Nanobody design against DnaA

The target was the chromosomal replication initiator protein DnaA.

Target sequence: MKSINKNQTFENFSVNDGNAWALTALKTVIKDKNYYNPVYIYGEEGVGKSHLLNATNNALLSEQNQVILLSAENLTNHLVENLTYSEFDYILIDDLNLMPKDIILEEQLAMLIEKNKKQLIISSTVTPKDLEVSSKLQERLQWGLTTSMTP

Starting nanobody, numbered sequentially along the chain: EVQLVESGGGLVQAGDSLRLSCTASGRILRYYTLAWFRQAPGKEREFVSVIDTFFGSTDYADSVRGRFSISADSAKNTVYLQMNSLKPEDTAVYYCAVSFIVSDELSPEEEFFDHWGQGTQVTVSS

Predicted starting complex, target first:
Amino acid sequence: MKSINKNQTFENFSVNDGNAWALTALKTVIKDKNYYNPVYIYGEEGVGKSHLLNATNNALLSEQNQVILLSAENLTNHLVENLTYSEFDYILIDDLNLMPKDIILEEQLAMLIEKNKKQLIISSTVTPKDLEVSSKLQERLQWGLTTSMTP
Amino acid sequence: EVQLVESGGGLVQAGDSLRLSCTASGRILRYYTLAWFRQAPGKEREFVSVIDTFFGSTDYADSVRGRFSISADSAKNTVYLQMNSLKPEDTAVYYCAVSFIVSDELSPEEEFFDHWGQGTQVTVSS
């Protein structure tokens, strides 16, 4: 399980040319839900992806949104089904490249995206096309905004 | 603003049972994590029990495991702590605390919780 870090905020995030677009995309969907859905950010470990997800979680909670932050390595088809029918407004998934290889899980995640009722914000180390998942899920992950983060 | 009110405390004898309630009012989100902490005279405040209302997970301090039970009634925005087989060592002020951070990992740390009740006294005599 990824640790929740209440001290990682947008205010203490170090903005640079390599991360500014990811930051802007996240602030956009906090303000205007579904403007881009999903928001998929990718980059090497250590570029600030988890900081941005924690900052987003904290900002959404301060605006009284119902949000959950999950590590993709802990996803199951049952959890994704529960999320689909839950009252969450925002679902943040960290490190999608670590998602278990499970065709049913991939289908459930694709269906969650297709319903387009919950804002998804997803991080990964690779692009959607480089994920080892079904082509259907790869395509659904690109329905919104895909943006990189670099050092 | 969320407000938490504990109730159900009192004076009981060793071996008795007591049920505490923590009722949330004001601006409360559908999913939350709620914990009970307690502070005995002259001691630091300690974790008692926690429940997460999305995952349904619960946890207990070793000193109360098997004797205390935490449950939630989401329709009433109320969480209960059923305390059975009470001992004089359970004498304390019991506090409820809430976090709106939802996680599949339950946290026993005070820093995780942003909203606290004023506490209710439980006194267990010999």

Every structure and every effect on binding described here was computed, not measured.

Round 1 mutated the binder from Y to Q at position 31 (CDR1) and S to W at position 103 (CDR3). Y31 had rested against target Q66, S86, E87 and F88, with hydrogen bonds to Q66 and E87, and S103 had touched target I4. The predicted consequence for complex formation was a large loss. No reliable pose emerged, so losing the ring and crowding position 103 were both only possible causes. The starting sequence remained the working design.

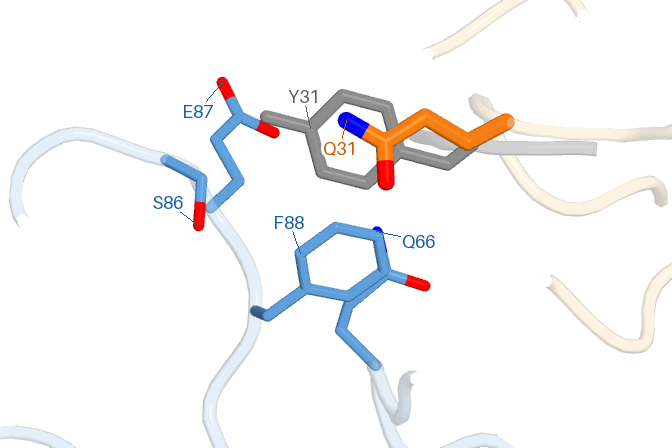
Y to Q at position 31 near target Q66, S86, E87 and F88, with the old side chain gray, the new one orange and target residues blue. Dashes in these pictures mark polar contacts in a single prediction; the description keeps to bonds found in a majority of the models.

Round 2 tried R to P at position 27, R to Y at position 30, F to L at position 54 and F to Y at position 113. In CDR1, R27 had hydrogen-bonded to target Q64, and R30 had met target Q66 and E87. F54 in CDR2 had covered target I68, L79, N82, L83 and F88, while F113 grazed target K6. Versus the working design, this was predicted to be a much weaker binder. It could not be placed with confidence, though less coverage of that mostly hydrophobic patch was one plausible cause.

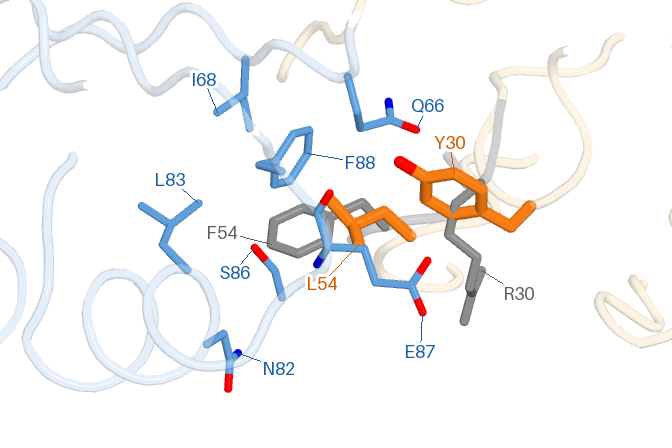
F to L at position 54 and R to Y at position 30, laid onto the earlier pose near target Q66, I68, L83, E87 and F88.

Round 3 changed CDR3 with I to Y at position 101 and E to Y at position 105. I101 had lain against target I4, K6 and L61, and E105 against target M1. Given these mutations, the binder was expected to bind better. Y101 kept the old contacts, reached target N57 and N58, and hydrogen-bonded to N58, while Y105 only brushed target M1 and S3. Tyrosine probably suited a site with both greasy and polar parts. Both mutations entered the working design.

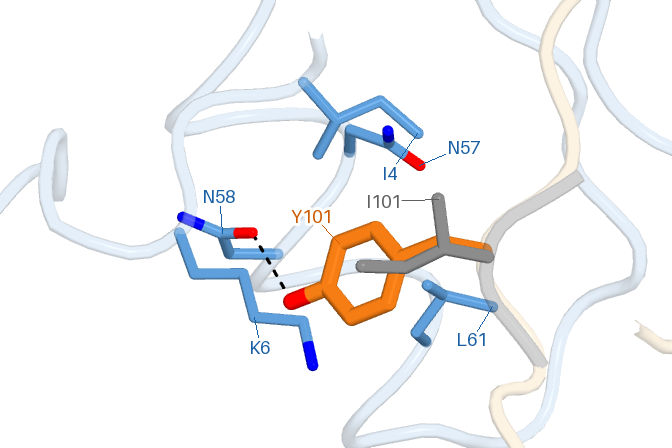
I to Y at position 101 near target I4, K6, N57, N58 and L61.

Round 4 combined L to S at position 29, F to L at position 100, Y to I at position 101 and Y to T at position 105. L29 had leaned on target Q64, F100 had grazed target L61 and V67, Y101 had bonded to target N58, and Y105 had brushed the target's N-terminus. The computed effect on binding was a large loss. I101 reached neither N57 nor N58, the other new residues made only glancing contact, and binder Y31 left target Q66. Shrinking four side chains likely thinned the interface.

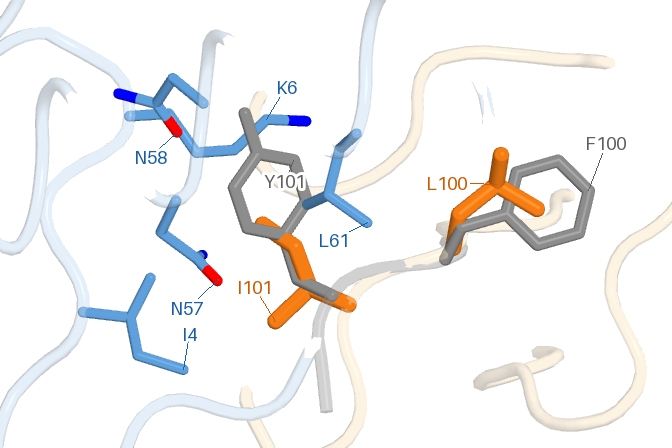
Y to I at position 101 and F to L at position 100 near target I4, N58 and L61.

Round 5 tested L to T at position 29 and D to W at position 114. L29 had touched target Q64, and D114 had formed a salt bridge with target K6. Against the working design, the variant was modelled as the weaker binder. The pose shifted, with W114 settling on target L61 and Q64, T29 grazing target E87, and binder R27 and Y32 engaging E87. These contacts apparently did not repay the lost salt bridge and displaced CDR1.

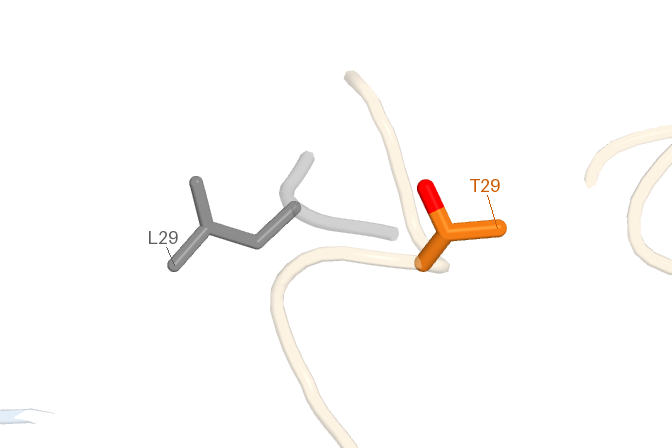
L to T at position 29, with the old binder laid onto the new pose and no target residue close enough to draw.

Round 6 introduced L to R at position 29, D to N at position 52, S to F at position 107 and F to L at position 112. L29 had touched target Q64, F112 had met target I4 and K6, and D52 and S107 had no lasting contact. With these mutations, the binder was predicted to bind better. R29 stayed on Q64, N52 remained free, and F107 joined L112 on I4. Binder Y32 gained target F88 and S103 bonded to the target L69 backbone, although R27 and Y31 lost contacts. Fuller burial of I4 may have helped, but no mutation was isolated. All four were carried forward.

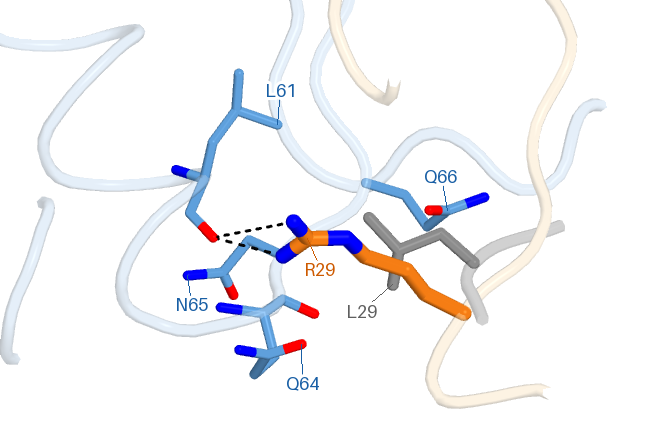
L to R at position 29 near target L61, Q64, N65 and Q66.

Round 7 made L to V at position 34, Y to E at position 105 and P to T at position 108. Y105 by then lay along target K2, S3 and I4 and bonded to the I4 backbone, while L34 and P108 had no steady contact. The predicted result for complex formation was a gain. E105 touched only K2, and V34 and T108 stayed off the target, so the contacts did not explain it. An acid beside a lysine, or a change in loop shape, might have contributed. This became the working design.

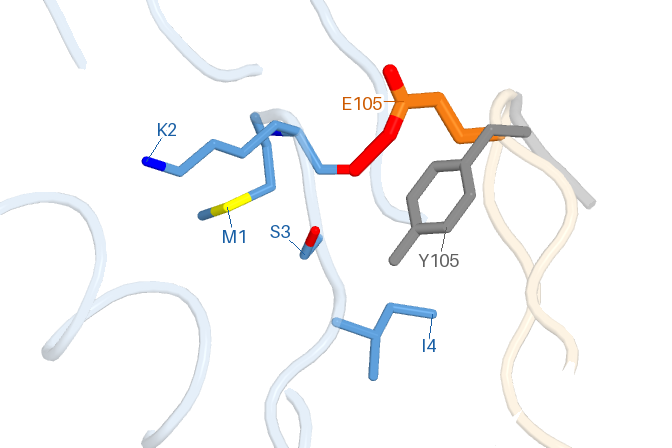
Y to E at position 105 near target M1, K2, S3 and I4.

Round 8 paired Y to H at position 32 with D to R at position 104. Y32 had rested on target F88, and D104 had touched target L70 and hydrogen-bonded to target N74 and the S71 backbone. Versus the working design, the variant was computed to be far weaker. H32 kept F88 and bonded to target E87, but R104 only skimmed L70 and N74, and binder S103 lost its bond to target L69. A long cation probably could not replace a hydrogen-bond acceptor here.

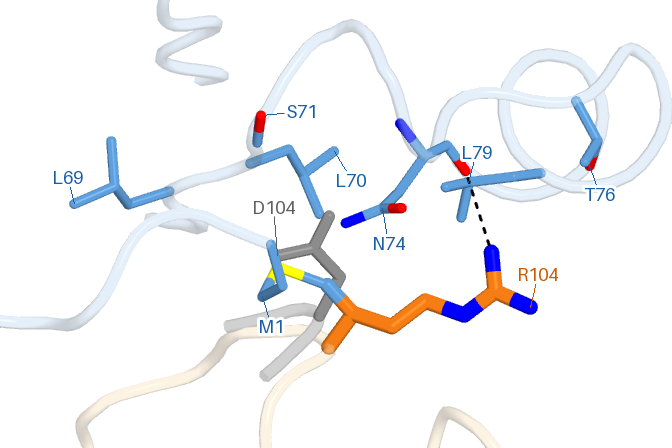
D to R at position 104 near target L69, L70, S71 and N74.

Round 9 tried N to D at position 52, S to T at position 57, Y to T at position 101 and L to F at position 112. The two CDR2 residues had no stable contact, Y101 had met target I4, L61 and N58, and L112 had touched target I4 and K6. So mutated, the binder was expected to bind much worse. D52 and T57 stayed free and F112 kept both partners, but T101 held only I4, and binder E111 lost its backbone bond to K6. Threonine was probably too short to span the site.

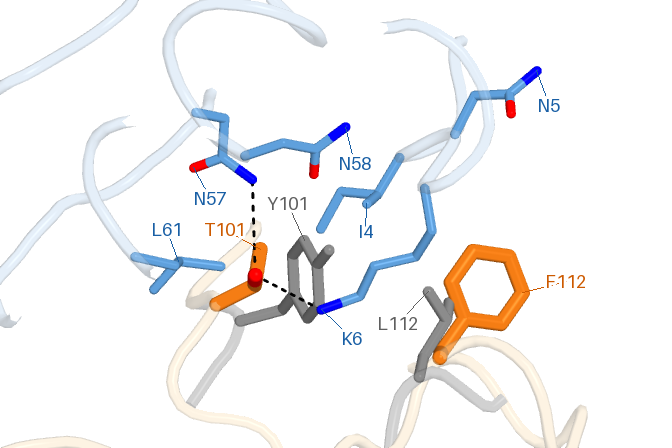
Y to T at position 101 and L to F at position 112 near target I4, K6, N58 and L61.

Round 10 combined F to P at position 54, V to I at position 102, S to N at position 103 and E to G at position 105. On the target, F54 had covered I68, L79, L83 and F88, V102 had touched I68 and F88, both V102 and S103 had bonded to the L69 backbone, and E105 had met K2. The modelled consequence for binding was a large loss. I102 preserved its contacts, but P54 kept only F88, N103 lost the L69 bond and G105 touched nothing. Uncovering the hydrophobic patch was a likely contributor.

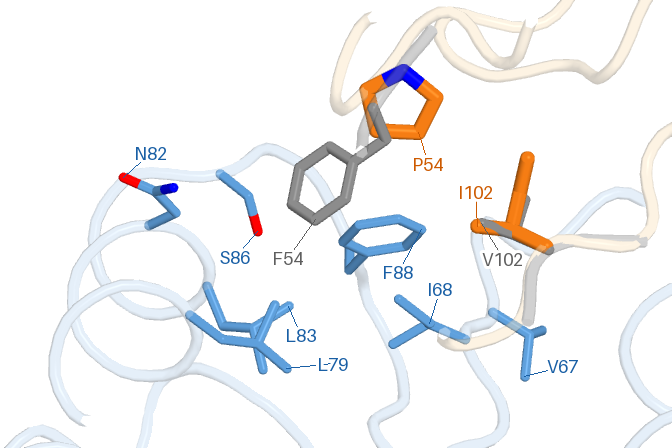
V to I at position 102 and F to P at position 54 near target I68, L79, L83 and F88.

Round 11 tested F to V at position 55 and Y to F at position 101. F55 had lain on target I68 and L79, and Y101 had bonded to target N58. Next to the working design, this was the weaker binder by prediction. V55 only grazed target N82, and F101 touched target I4, K6 and L61 without the hydrogen bond. Either the smaller side chain or the missing hydroxyl could have been responsible.

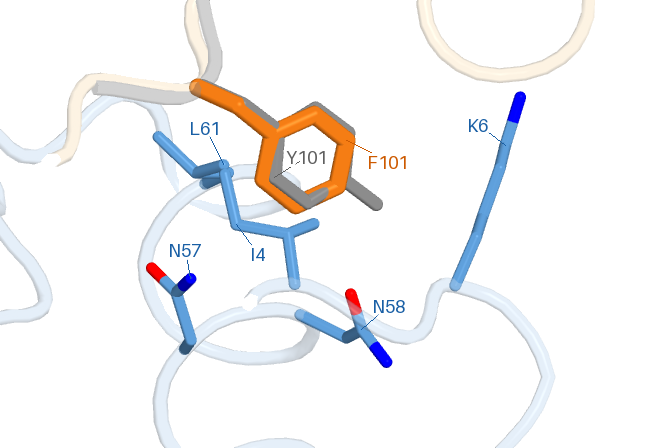
Y to F at position 101 near target I4, K6, N58 and L61.

Round 12 made F to L at position 100 and Y to L at position 101. F100 had skimmed target L61, while Y101 had met target I4, L61 and N58. With both leucines, the binder was predicted to bind much worse. L100 still skimmed L61 and L101 kept I4 and L61, but the N58 bond vanished, as did the bond from binder R29 to the L61 backbone. Hydrophobic contact alone seemed insufficient here.

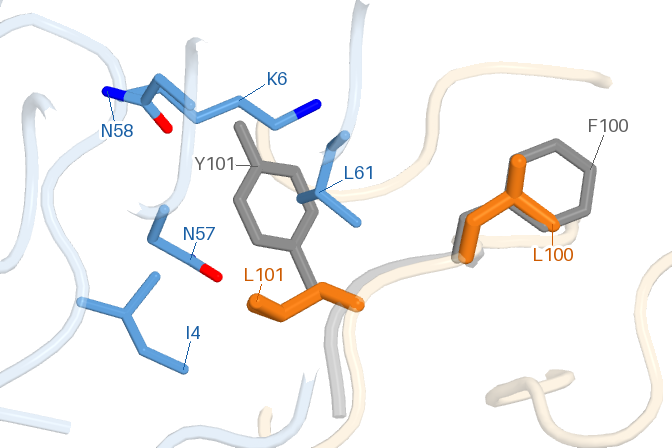
Y to L at position 101 and F to L at position 100 near target I4, N58 and L61.

Round 13 tried R to K at position 29 and E to S at position 105. R29 had leaned on target Q64 and bonded to the target backbone at L61 and N65, and E105 had touched target K2. The computed effect on complex formation was a loss. K29 just brushed target Q64 and Q66, and S105 had no lasting contact. Lysine kept the charge but likely could not bridge two backbone sites as arginine's branched tip did.

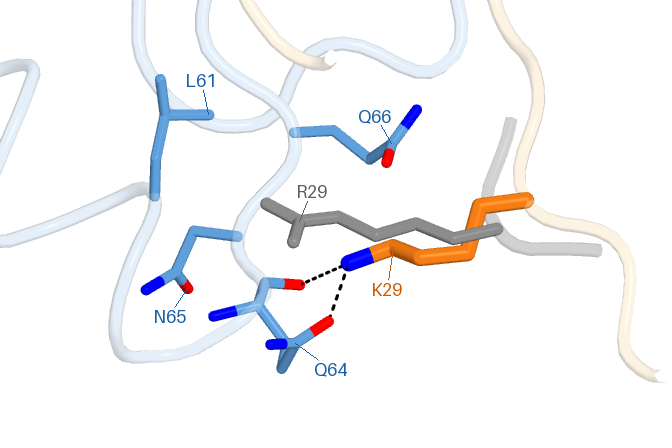
R to K at position 29 near target L61, Q64, N65 and Q66.

Round 14 combined Y to F at position 32, Y to L at position 101 and S to L at position 103. Y32 had touched target F88, Y101 had bonded to target N58, and S103 to the target L69 backbone. Versus the working design, the variant was predicted to be far weaker. F32 left the target, both leucines made contact without those bonds, and binder F107 came off target I4. Removing the hydroxyls probably cost more than a regained salt bridge from binder D114 to target K6 returned.

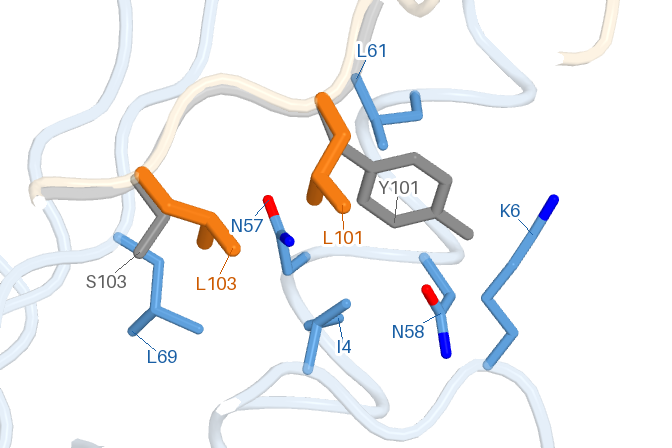
Y to L at position 101 and S to L at position 103 near target I4, N58, L61 and L69.

Round 15 tested R to S at position 29, F to L at position 100 and Y to I at position 101. R29 had bonded to the target backbone at L61 and N65, F100 had grazed L61, and Y101 had bonded to target N58. Given these mutations, the binder was expected to bind much worse. L100 settled on L61 and I101 on target I4, K6 and L61, but S29 lost contact. Giving up two polar anchors together was the likely cause.

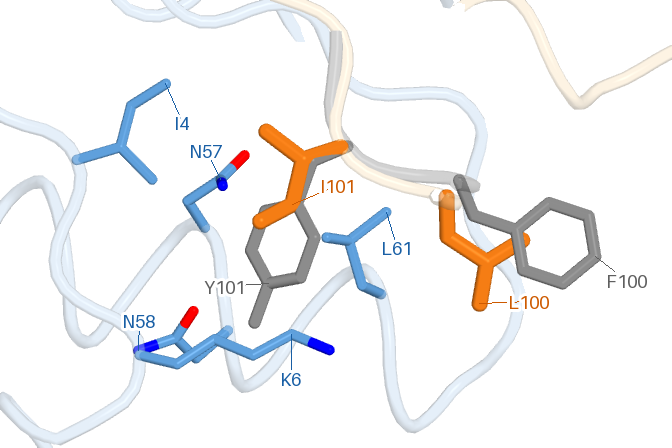
Y to I at position 101 and F to L at position 100 near target I4, K6, N58 and L61.

Round 16 paired Y to F at position 101 with L to A at position 112. Y101 had met target I4, L61 and N58, and L112 had covered target I4 and K6. The predicted consequence for binding was a large loss. F101 touched target I4, N57, L61 and L69 but could not bond to N58, and A112 hardly reached its partners. Reduced cover over I4 and K6 may have compounded the missing hydroxyl.

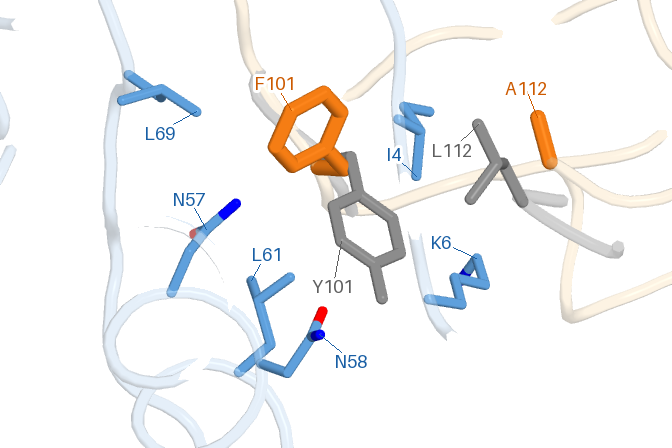
Y to F at position 101 and L to A at position 112 near target I4, K6, N58 and L61.

Round 17 made Y to L at position 32, F to I at position 55 and D to E at position 104. Y32 had touched target F88, F55 had covered target I68 and L79, and D104 had bonded to target S71 and N74. Compared with the working design, the variant was modelled as the weaker binder. E104 kept both bonds, but L32 lost contact and I55 only grazed L79, which pointed to the missing rings as the likelier cause.

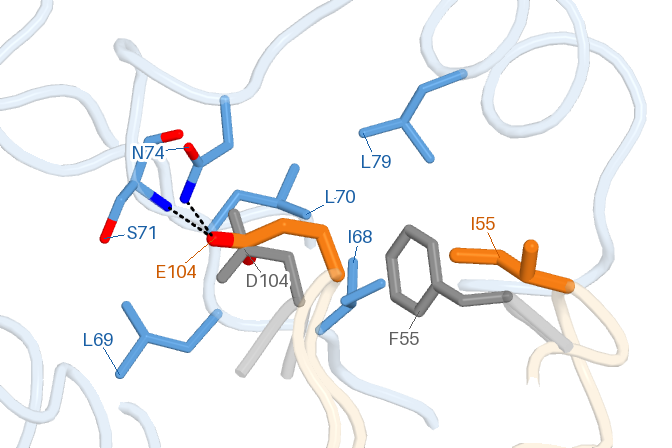
D to E at position 104 and F to I at position 55 near target I68, S71, N74 and L79.

The best design was the one from round 7, which had a confident modelled interface and was predicted to bind far better than the start. It carried the new residues R29, V34, N52, Y101, F107, T108 and L112.

Final sequence: EVQLVESGGGLVQAGDSLRLSCTASGRIRRYYTVAWFRQAPGKEREFVSVINTFFGSTDYADSVRGRFSISADSAKNTVYLQMNSLKPEDTAVYYCAVSFYVSDELFTEEELFDHWGQGTQVTVSS

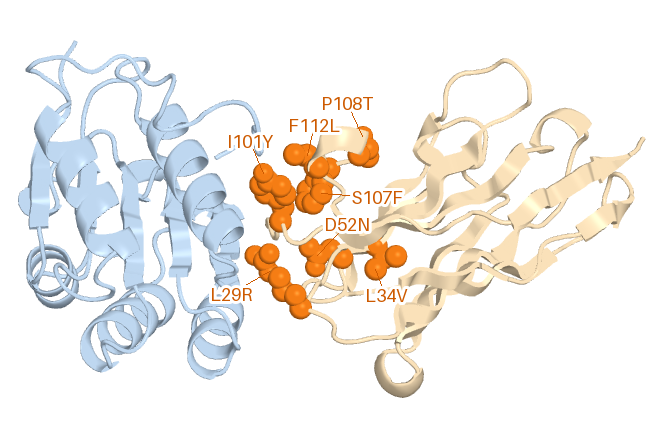
The whole final complex, with the target pale blue, the binder pale orange and side chains that differ from the start as orange spheres.

Although mutations always came in groups, the predictions most consistently favored tyrosine at binder position 101, lying on target I4 and L61 and bonding to N58. They also favored aromatic rings at binder positions 32, 54 and 55 over the target patch of I68, L79, L83 and F88, and sizeable hydrophobic residues at 107 and 112 around target I4. Binder V102, S103 and an acid at 104 held the target stretch from I68 to N74, while arginine at 29 bonded to the target backbone at L61 and N65. The predictions disfavored variants that replaced Y101, even with phenylalanine, shrank those rings, enlarged S103, put a positive charge at 104 or traded R29 for lysine or serine.